User: How does this minibinder sit on its target, a late competence protein from Bacillaceae?

Target sequence: MSSTTITPQEAELIAKQVKEQLILAQHVAIAHNRNVHIRVDQDTKEFRIRFAIGGDYLVVPFQHSSMLFERMTIFPNSIYFLPNGHPGVSGSFSLRIGDHKYQYTVYLGKGMVAYRKM

Starting design: MTFAEYAERFRQAASRSETEAMYDFVLAVDEGTPGERRALVELAKRLLPPASGGRKMVINTPAGDRLVVDLDA

This is the structural model for those sequences.
Amino acid sequence: MSSTTITPQEAELIAKQVKEQLILAQHVAIAHNRNVHIRVDQDTKEFRIRFAIGGDYLVVPFQHSSMLFERMTIFPNSIYFLPNGHPGVSGSFSLRIGDHKYQYTVYLGKGMVAYRKM
Amino acid sequence: MTFAEYAERFRQAASRSETEAMYDFVLAVDEGTPGERRALVELAKRLLPPASGGRKMVINTPAGDRLVVDLDA
């Protein structure tokens, strides 16, 4: 079922960019030898990659106003990466983009973030 | 890793893997001088394919520099 506000192709590109943002956070943790935390702010519509205390490293506006992150087993704000790149949690969350929905899974171990259309 | 090393990785990845290219880009910004960052942004605008949600971001380096990037401008 497609949304009148966004095409499947547009949604897929955004979904890929969110995976890229998660992988980027992992690489930032490695490159800077620091814990890196994910923060999604659904009021300001920003995806943030943060160092532990108060510091946004990267702020990415949502690519589309319809984006809504939802908890499955985790919510994105519980996600963090250790200096060796290992995630500190594992689990899944979903992202709605218009009427399209994507599942993201964070696996224990370096470089293991996957997504699929639901 | 240095700016030159990340920037070369970005250049090599740009036609092959957008995911790899973007993290090399952001990490190169961390290591670059202001002039190097500006040159890298212009290169990225030429090399990266068009993106549906755009490529806007704010990068706050650990050294305290703030860079507003809009690769779709």
């Amino acid at each position: 079922m497609s949304s009148t506000t966004i095409t499947p192709q547009e949604a897929e590109l955004i979904a890929k960019q969110v995976k890229e943002q998660l992988i980027l956070a992992q690489h930032v943790a490695i490159a800077h030898n620091r814990n890196v935390h994910i923060r999604v702010d659904q009021d300001t519509k920003e995806f943030r990659i943060r160092f532990a205390i108060g510091g946004d490293y990267l702020v990415v506006p949502f690519q589309h106003s319809s984006m809504l992150f939802e908890r499955m087993t985790i919510f994105p704000n519980s996600i963090y990466f250790l200096p060796n790149g290992h995630p500190g949690v594992s689990g899944s969350f979903s992202l709605r983009i218009g009427d399209h929905k994507y599942q993201y899974t964070v696996y224990l171990g370096k470089g293991m973030v996957a997504y699929r259309k639901m | 890793m240095t700016f030159a090393e990340y920037a070369e990785r970005f250049r090599q990845a740009a036609s092959r893997s957008e995911t790899e290219a973007m993290y090399d880009f952001v990490l190169a910004v961390d290591e670059g001088t202001p002039g190097e960052r500006r040159a890298l942004v212009e290169l990225a605008k030429r090399l990266l394919p068009p993106a549906s949600g755009g490529r806007k971001m704010v990068i706050n380096t650990p050294a305290g520099d703030r860079l507003v990037v809009d690769l779709d401008a």

Model: The structures and binding outcomes here are all computational estimates, and none has been measured. The binder's second helix lies against a target helix, with Thr19 on target Glu20, Tyr23 on target Ile23, Leu24 and His27, and Val26 on target Leu24 and Tyr57. Binder Asp30 hydrogen-bonds to target His32 and Tyr57.

Alongside, the binder's first strand, including Lys56 through Asn60, pairs with a target strand. In the flanking loops, binder Arg55 rests on target Gln17, and binder Pro62 meets target His32, Phe51 and Tyr57.

User: What does replacing binder Arg55 to Glu do?

Model: It is predicted to diminish binding sharply, so the starting design remains the incumbent, the best so far. Arginine lies against target Gln17, whereas the glutamate variant cannot be placed reliably. Reversing the charge may be unfavorable near target Glu20, though that is an inference.

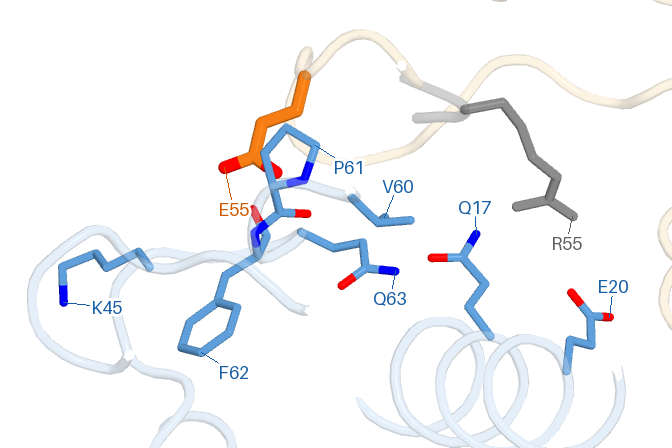
Arg55 to Glu, overlaid on the earlier pose, with the old side chain gray, the new one orange and target residues including Gln17 and Glu20 blue. Dashes in these pictures mark polar contacts in a single prediction; the text follows the consensus of the predictions, so the two can differ.

User: And binder Val58 to Tyr?

Model: This replacement underperforms badly in silico. Val58 sits in the first strand, its backbone hydrogen-bonded to that of target Val59, and with tyrosine no dependable complex emerges. Valine branches at its beta carbon and favors strands, so a bulky ring in its place may disturb the pairing.

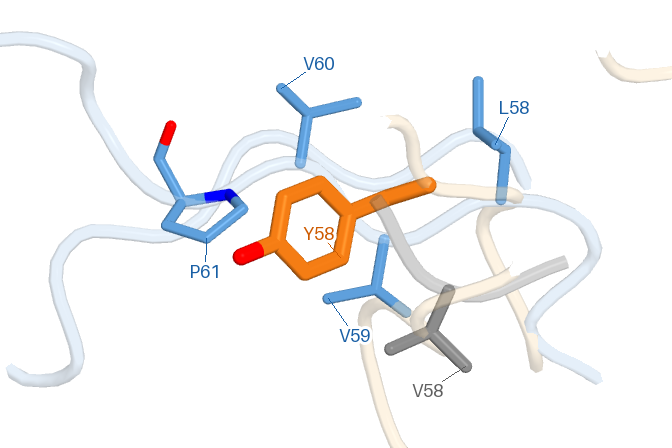
Val58 to Tyr, overlaid on the earlier pose, beside target Leu58, Val59, Val60 and Pro61.

User: How does binder Val26 to Leu fare?

Model: It is predicted to boost binding and becomes the incumbent. From the second helix, leucine keeps valine's contacts with target Leu24 and Tyr57 and also reaches target Leu58. Binder Tyr23 meanwhile trades target Ile23 for Ala31. The longer side chain probably fills more of the hydrophobic space between the target's helix and strand.

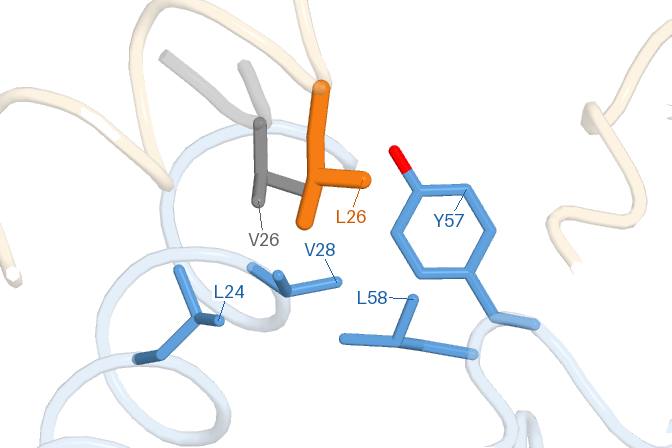
Val26 to Leu among target Leu24, Val28, Tyr57 and Leu58.

User: What about binder Ile59 to Phe?

Model: In silico it underperforms the incumbent by a wide margin. This strand isoleucine only grazes target Tyr57 and Leu58, yet the phenylalanine variant has no trustworthy placement. Such light contact does not explain the loss; isoleucine may instead support the binder's own fold.

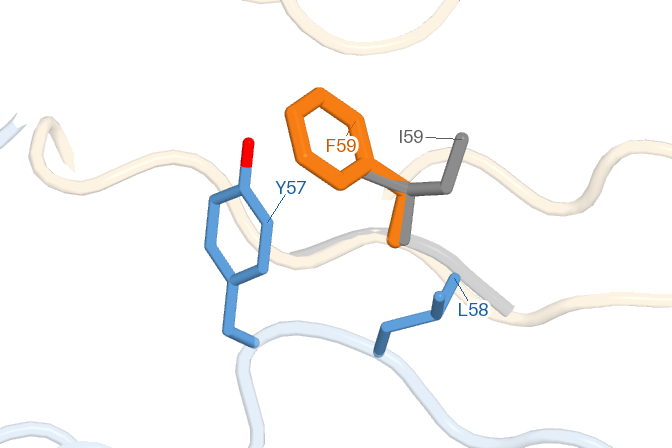
Ile59 to Phe beside target Tyr57 and Leu58.

User: With Leu26 in the binder, what does Val58 to Tyr do?

Model: Again it is predicted to diminish binding greatly. Valine's backbone still pairs with target Val59, and the tyrosine variant still lacks a convincing fit. The added helix packing does not appear to compensate for this change in the strand.

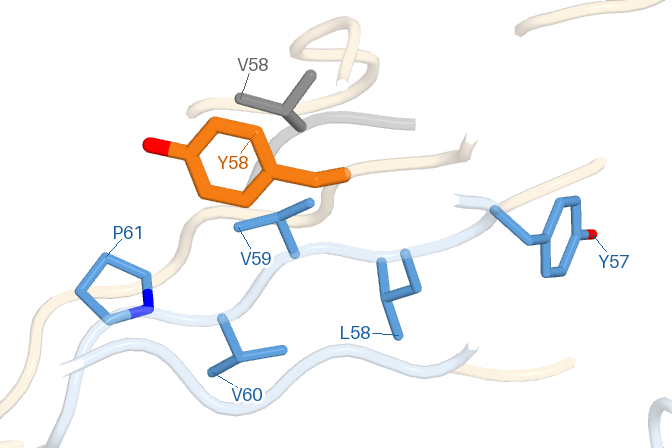
Val58 to Tyr, overlaid on the earlier pose, along target Tyr57 through Pro61.

User: What happens with binder Lys56 to Ile?

Model: The variant underperforms in silico, so lysine stays. Lys56, in the first strand, rests against target Pro61, while isoleucine only brushes target Val60 and Pro61. Binder Asp30 also loses its packing against target Tyr57. Lysine's long, flexible chain may reach a surface that a shorter, branched one cannot cover.

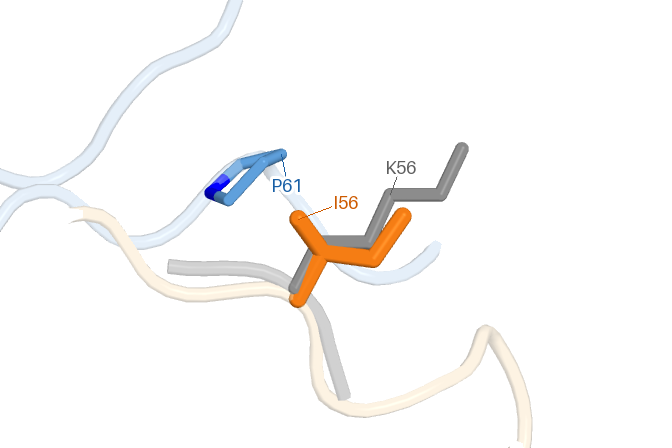
Lys56 to Ile next to target Pro61.

User: And binder Glu18 to Asp?

Model: That is predicted to diminish binding severely. Glu18, in the second helix, lies near the similarly charged target Glu20. Aspartate keeps that charge on a shorter side chain, and the binder's position becomes uncertain. The contacts offer no clear cause, although aspartate is generally less favorable in helices.

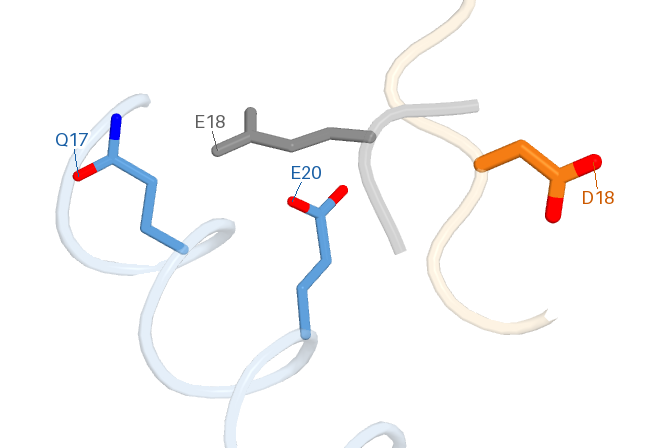
Glu18 to Asp, overlaid on the earlier pose, near target Gln17 and Glu20.

User: What about the opposite charge, binder Glu18 to Lys?

Model: It also underperforms heavily in silico. Lysine could in principle turn repulsion from target Glu20 into attraction, but no reliable complex is predicted. Since keeping and reversing the charge both fare poorly, charge alone cannot explain this position. Glutamate, which is retained, may have a role within the binder.

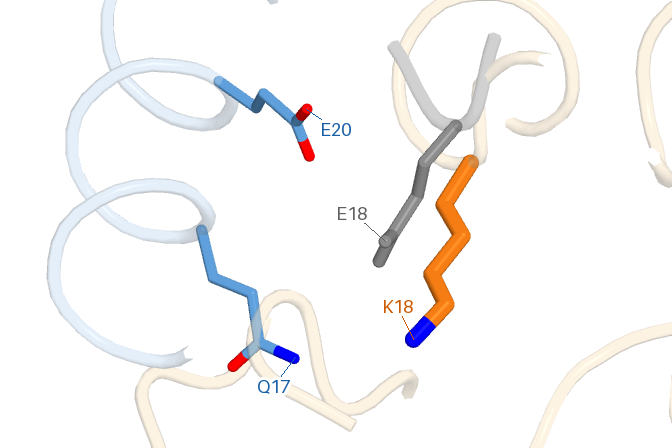
Glu18 to Lys, overlaid on the earlier pose, near target Gln17 and Glu20.

User: How does the trial of binder Asp30 to Lys turn out?

Model: Lysine is predicted to diminish binding. From the second helix, aspartate hydrogen-bonds to target His32 and Tyr57, whereas lysine merely leans on that histidine. Binder Leu26 loses target Tyr57 and Leu58, and binder Leu27 loses target Ala31, though binder Ile59 settles against target Tyr57. Lysine's side chain cannot accept hydrogen bonds, which may loosen this part of the helix from the target.

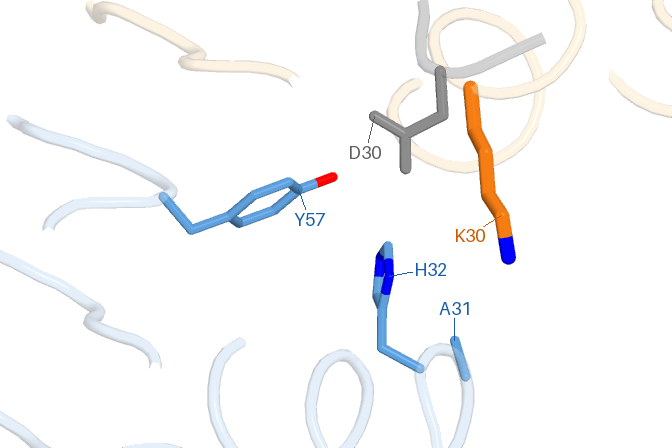
Asp30 to Lys beside target Ala31, His32 and Tyr57.

User: And binder Leu26 to Ile?

Model: Isoleucine underperforms in silico, and leucine is kept. Leucine spans target Leu24, Tyr57 and Leu58, while the isoleucine variant cannot be positioned with confidence. As the side chains are the same size, shape probably matters: isoleucine, like valine, branches next to the backbone, whereas leucine carries its bulk farther out.

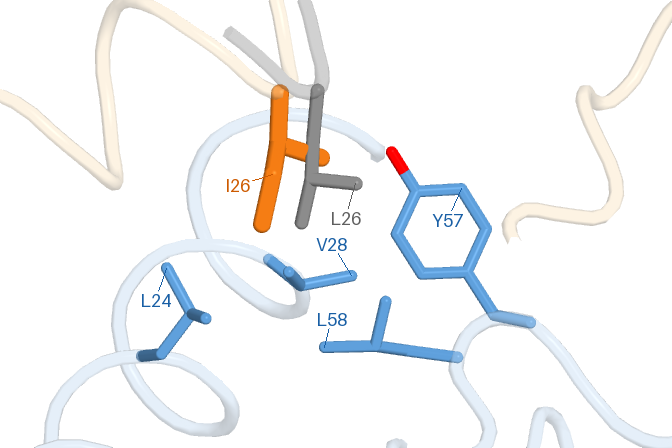
Leu26 to Ile among target Leu24, Val28, Tyr57 and Leu58.

User: What does binder Asp30 to Glu do?

Model: It outperforms the incumbent in silico and is carried forward with Leu26. Glutamate preserves the hydrogen bonds to target His32 and Tyr57, although its packing on that tyrosine lapses, as does binder Leu27's on target Ala31. The contacts alone do not account for the gain. Extra length may let the carboxylate meet its partners at a better angle.

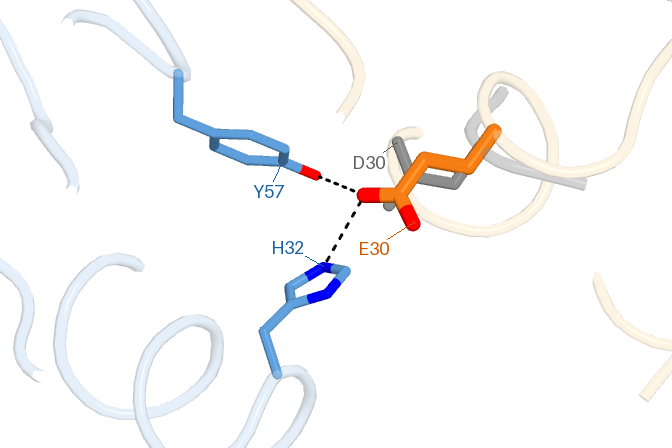
Asp30 to Glu with target His32 and Tyr57.

User: What about binder Asn60 to Gly?

Model: This replacement is predicted to diminish binding steeply. In the first strand, Asn60 hydrogen-bonds to the backbone of target Asp56 and pairs its own backbone with that of target Tyr57. The glycine variant has no well-defined placement. Removing the side chain probably costs the bond to target Asp56 and makes the strand more flexible.

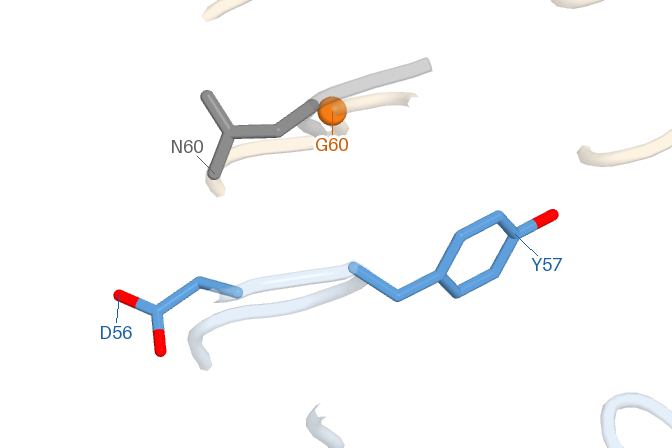
Asn60 to Gly beside target Asp56 and Tyr57.

User: How does binder Glu30 to Arg compare?

Model: It underperforms in silico, leaving glutamate in place. The hydrogen bonds to target His32 and Tyr57 give way to simple contact with the histidine, and a new bond from the backbone of binder Ala51 to target Gln17 does not make up the difference. Together with the lysine trial, this suggests that the site prefers an acidic hydrogen-bond acceptor.

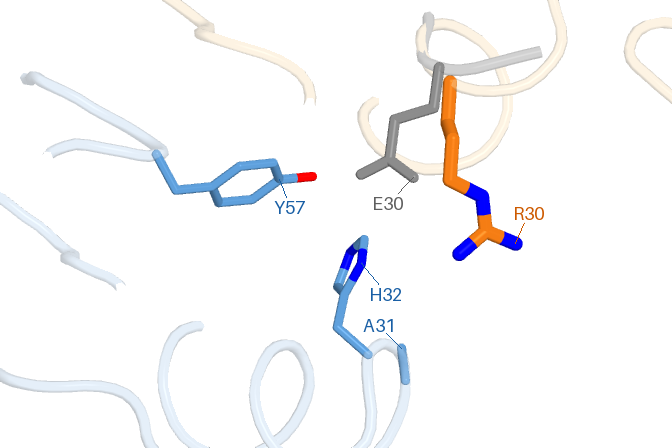
Glu30 to Arg beside target Ala31, His32 and Tyr57.

User: And binder Asn60 to Arg?

Model: Arginine underperforms drastically in silico. Where asparagine bonds to the backbone at target Asp56 and Tyr57, this variant yields no credible arrangement. With glycine also disfavored, the position seems to need a compact polar group that can reach the neighboring backbone without crowding it.

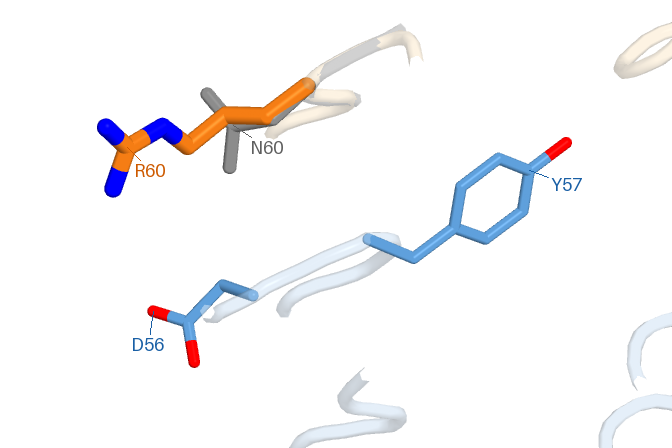
Asn60 to Arg beside target Asp56 and Tyr57.

User: What happens with binder Gly53 to Arg?

Model: Predicted binding is essentially unchanged, so the incumbent stands. This loop glycine has no consistent contact with the target, while arginine reaches target Gln63. There is apparently room for a side chain, but that contact may be too modest to repay restraining such a flexible one.

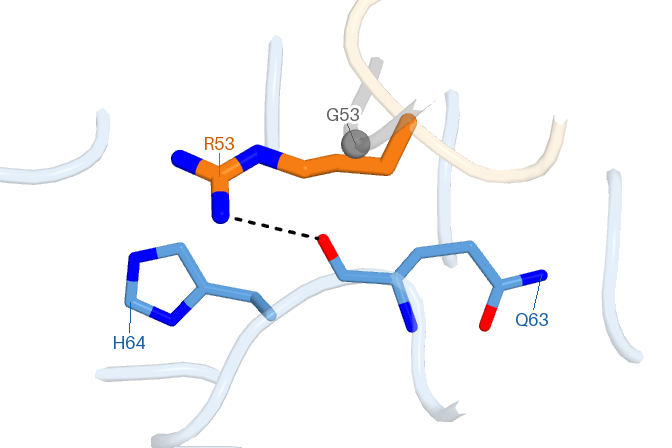
Gly53 to Arg near target Gln63 and His64.

User: And binder Gly53 to Gln?

Model: Glutamine is predicted to boost binding, and it joins Leu26 and Glu30 in the incumbent. Unlike glycine, it engages the target helix, lying against Gln17 and hydrogen-bonding to Glu20. Binder Pro62 also picks up contact with target Phe51. Given arginine's neutral result, the benefit probably comes from an amide of suitable reach meeting this polar patch.

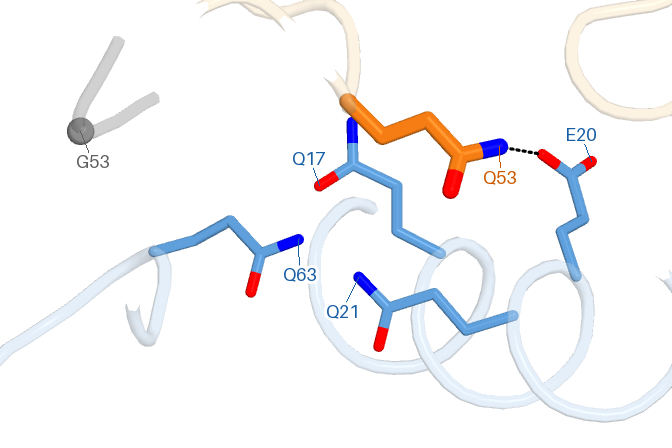
Gly53 to Gln, with the old binder overlaid on the new pose, near target Gln17, Glu20, Gln21 and Gln63.

User: What does binder Val58 to Thr do?

Model: It performs about level with the incumbent in silico, and valine stays. Threonine maintains the backbone hydrogen bonding to target Val59. It is more polar than valine but similarly small and beta-branched, so, set beside the tyrosine trials, it suggests that shape matters more here than hydrophobicity.

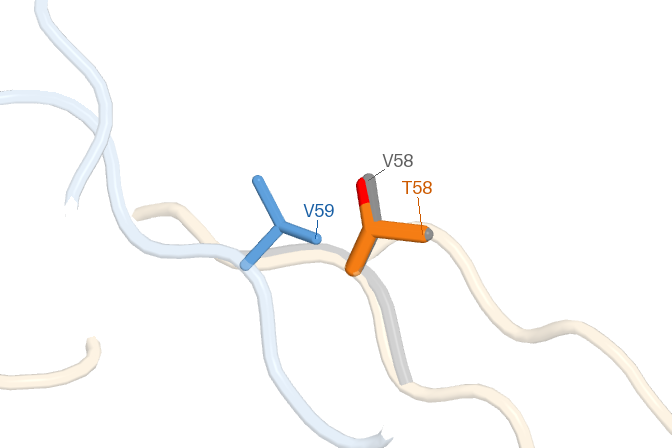
Val58 to Thr opposite target Val59.

User: How about binder Ile59 to Ala?

Model: Alanine is predicted to diminish binding greatly. Isoleucine makes only glancing contact with target Tyr57 and Leu58, yet trimming it leaves the complex unresolved. Both a larger and a smaller side chain fare poorly, which fits the idea that isoleucine helps hold the binder's strand in shape.

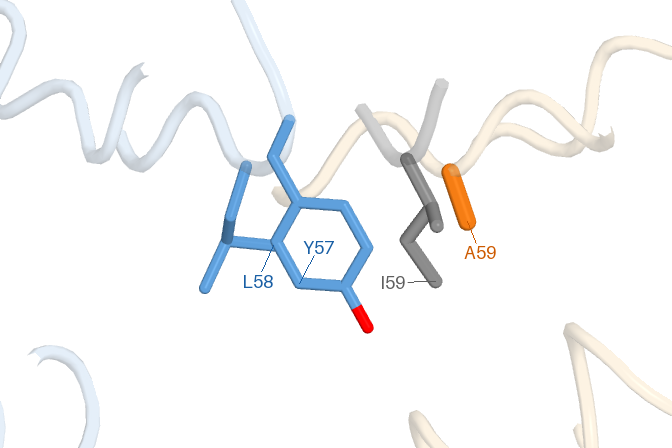
Ile59 to Ala, overlaid on the earlier pose, beside target Tyr57 and Leu58.

User: And binder Gly54 to Tyr?

Model: It outperforms the incumbent by a wide margin in silico and is kept. The loop glycine has no lasting target contact, whereas tyrosine lies against target Leu24 and Val60. Binder Gln53 gains hydrogen bonds to target Gln21 and the backbone of target Gln17, and binder Glu30 gains packing against target His32 as binder Pro62 loses it. The ring probably covers a hydrophobic patch between the target's helix and strand, and may steady the loop too.

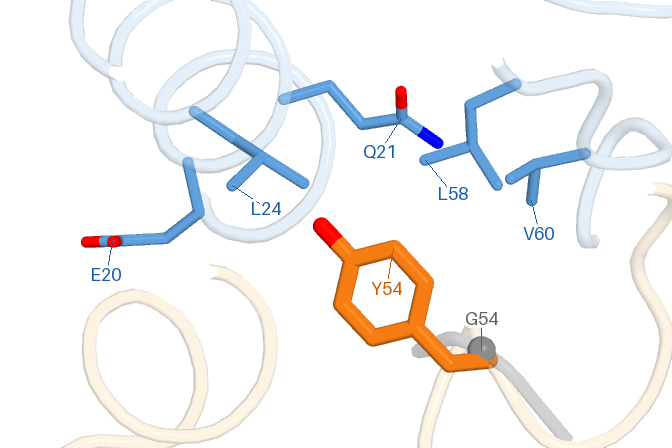
Gly54 to Tyr among target Glu20, Gln21, Leu24, Leu58 and Val60.

User: Which design comes out best overall, and what does this target want from a binder?

Model: The best design combines Val26 to Leu, Asp30 to Glu, Gly53 to Gln and Gly54 to Tyr. It far outperforms the start in silico, and its interface is predicted with confidence.

Its sequence is: MTFAEYAERFRQAASRSETEAMYDFLLAVEEGTPGERRALVELAKRLLPPASQYRKMVINTPAGDRLVVDLDA

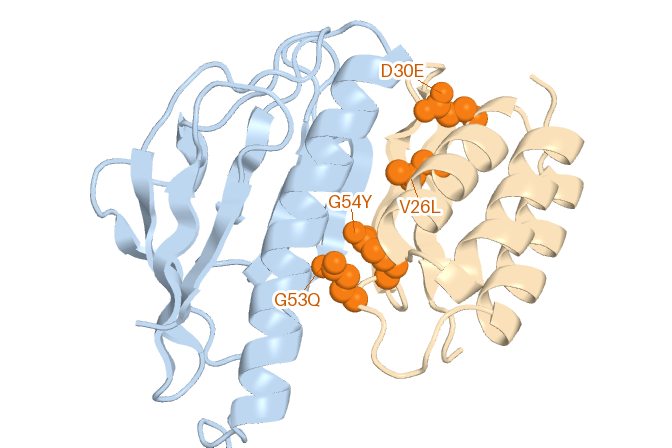
The whole final complex, with the target pale blue, the binder pale orange and the side chains that differ from the start as orange spheres.

The predictions favor a binder that covers the hydrophobic surface formed by target Leu24, Tyr57, Leu58 and Val60. Leucine at binder position 26 and tyrosine at 54 do this, supported by binder Thr19, Met22 and Met57. Farther along, binder Tyr23 and Leu27 cover the area around target Ala31, and binder Pro62 meets target Phe51 and Tyr57.

Around that surface, they favor well-matched polar groups: an acid at binder position 30, preferably glutamate, for target His32 and Tyr57, and glutamine at binder position 53 for target Gln17, Gln21 and Gln63. The binder's pairing strand does best with Lys56, a small beta-branched residue at 58, Ile59 and Asn60.

In the binder, the predictions argue against a positive charge at 30, beta-branching at 26, isoleucine at 56, glutamate in place of Arg55, tyrosine at 58, and glycine or arginine at 60. They also favor keeping binder Glu18 and Ile59, which make little contact with the target yet tolerate none of the replacements tried.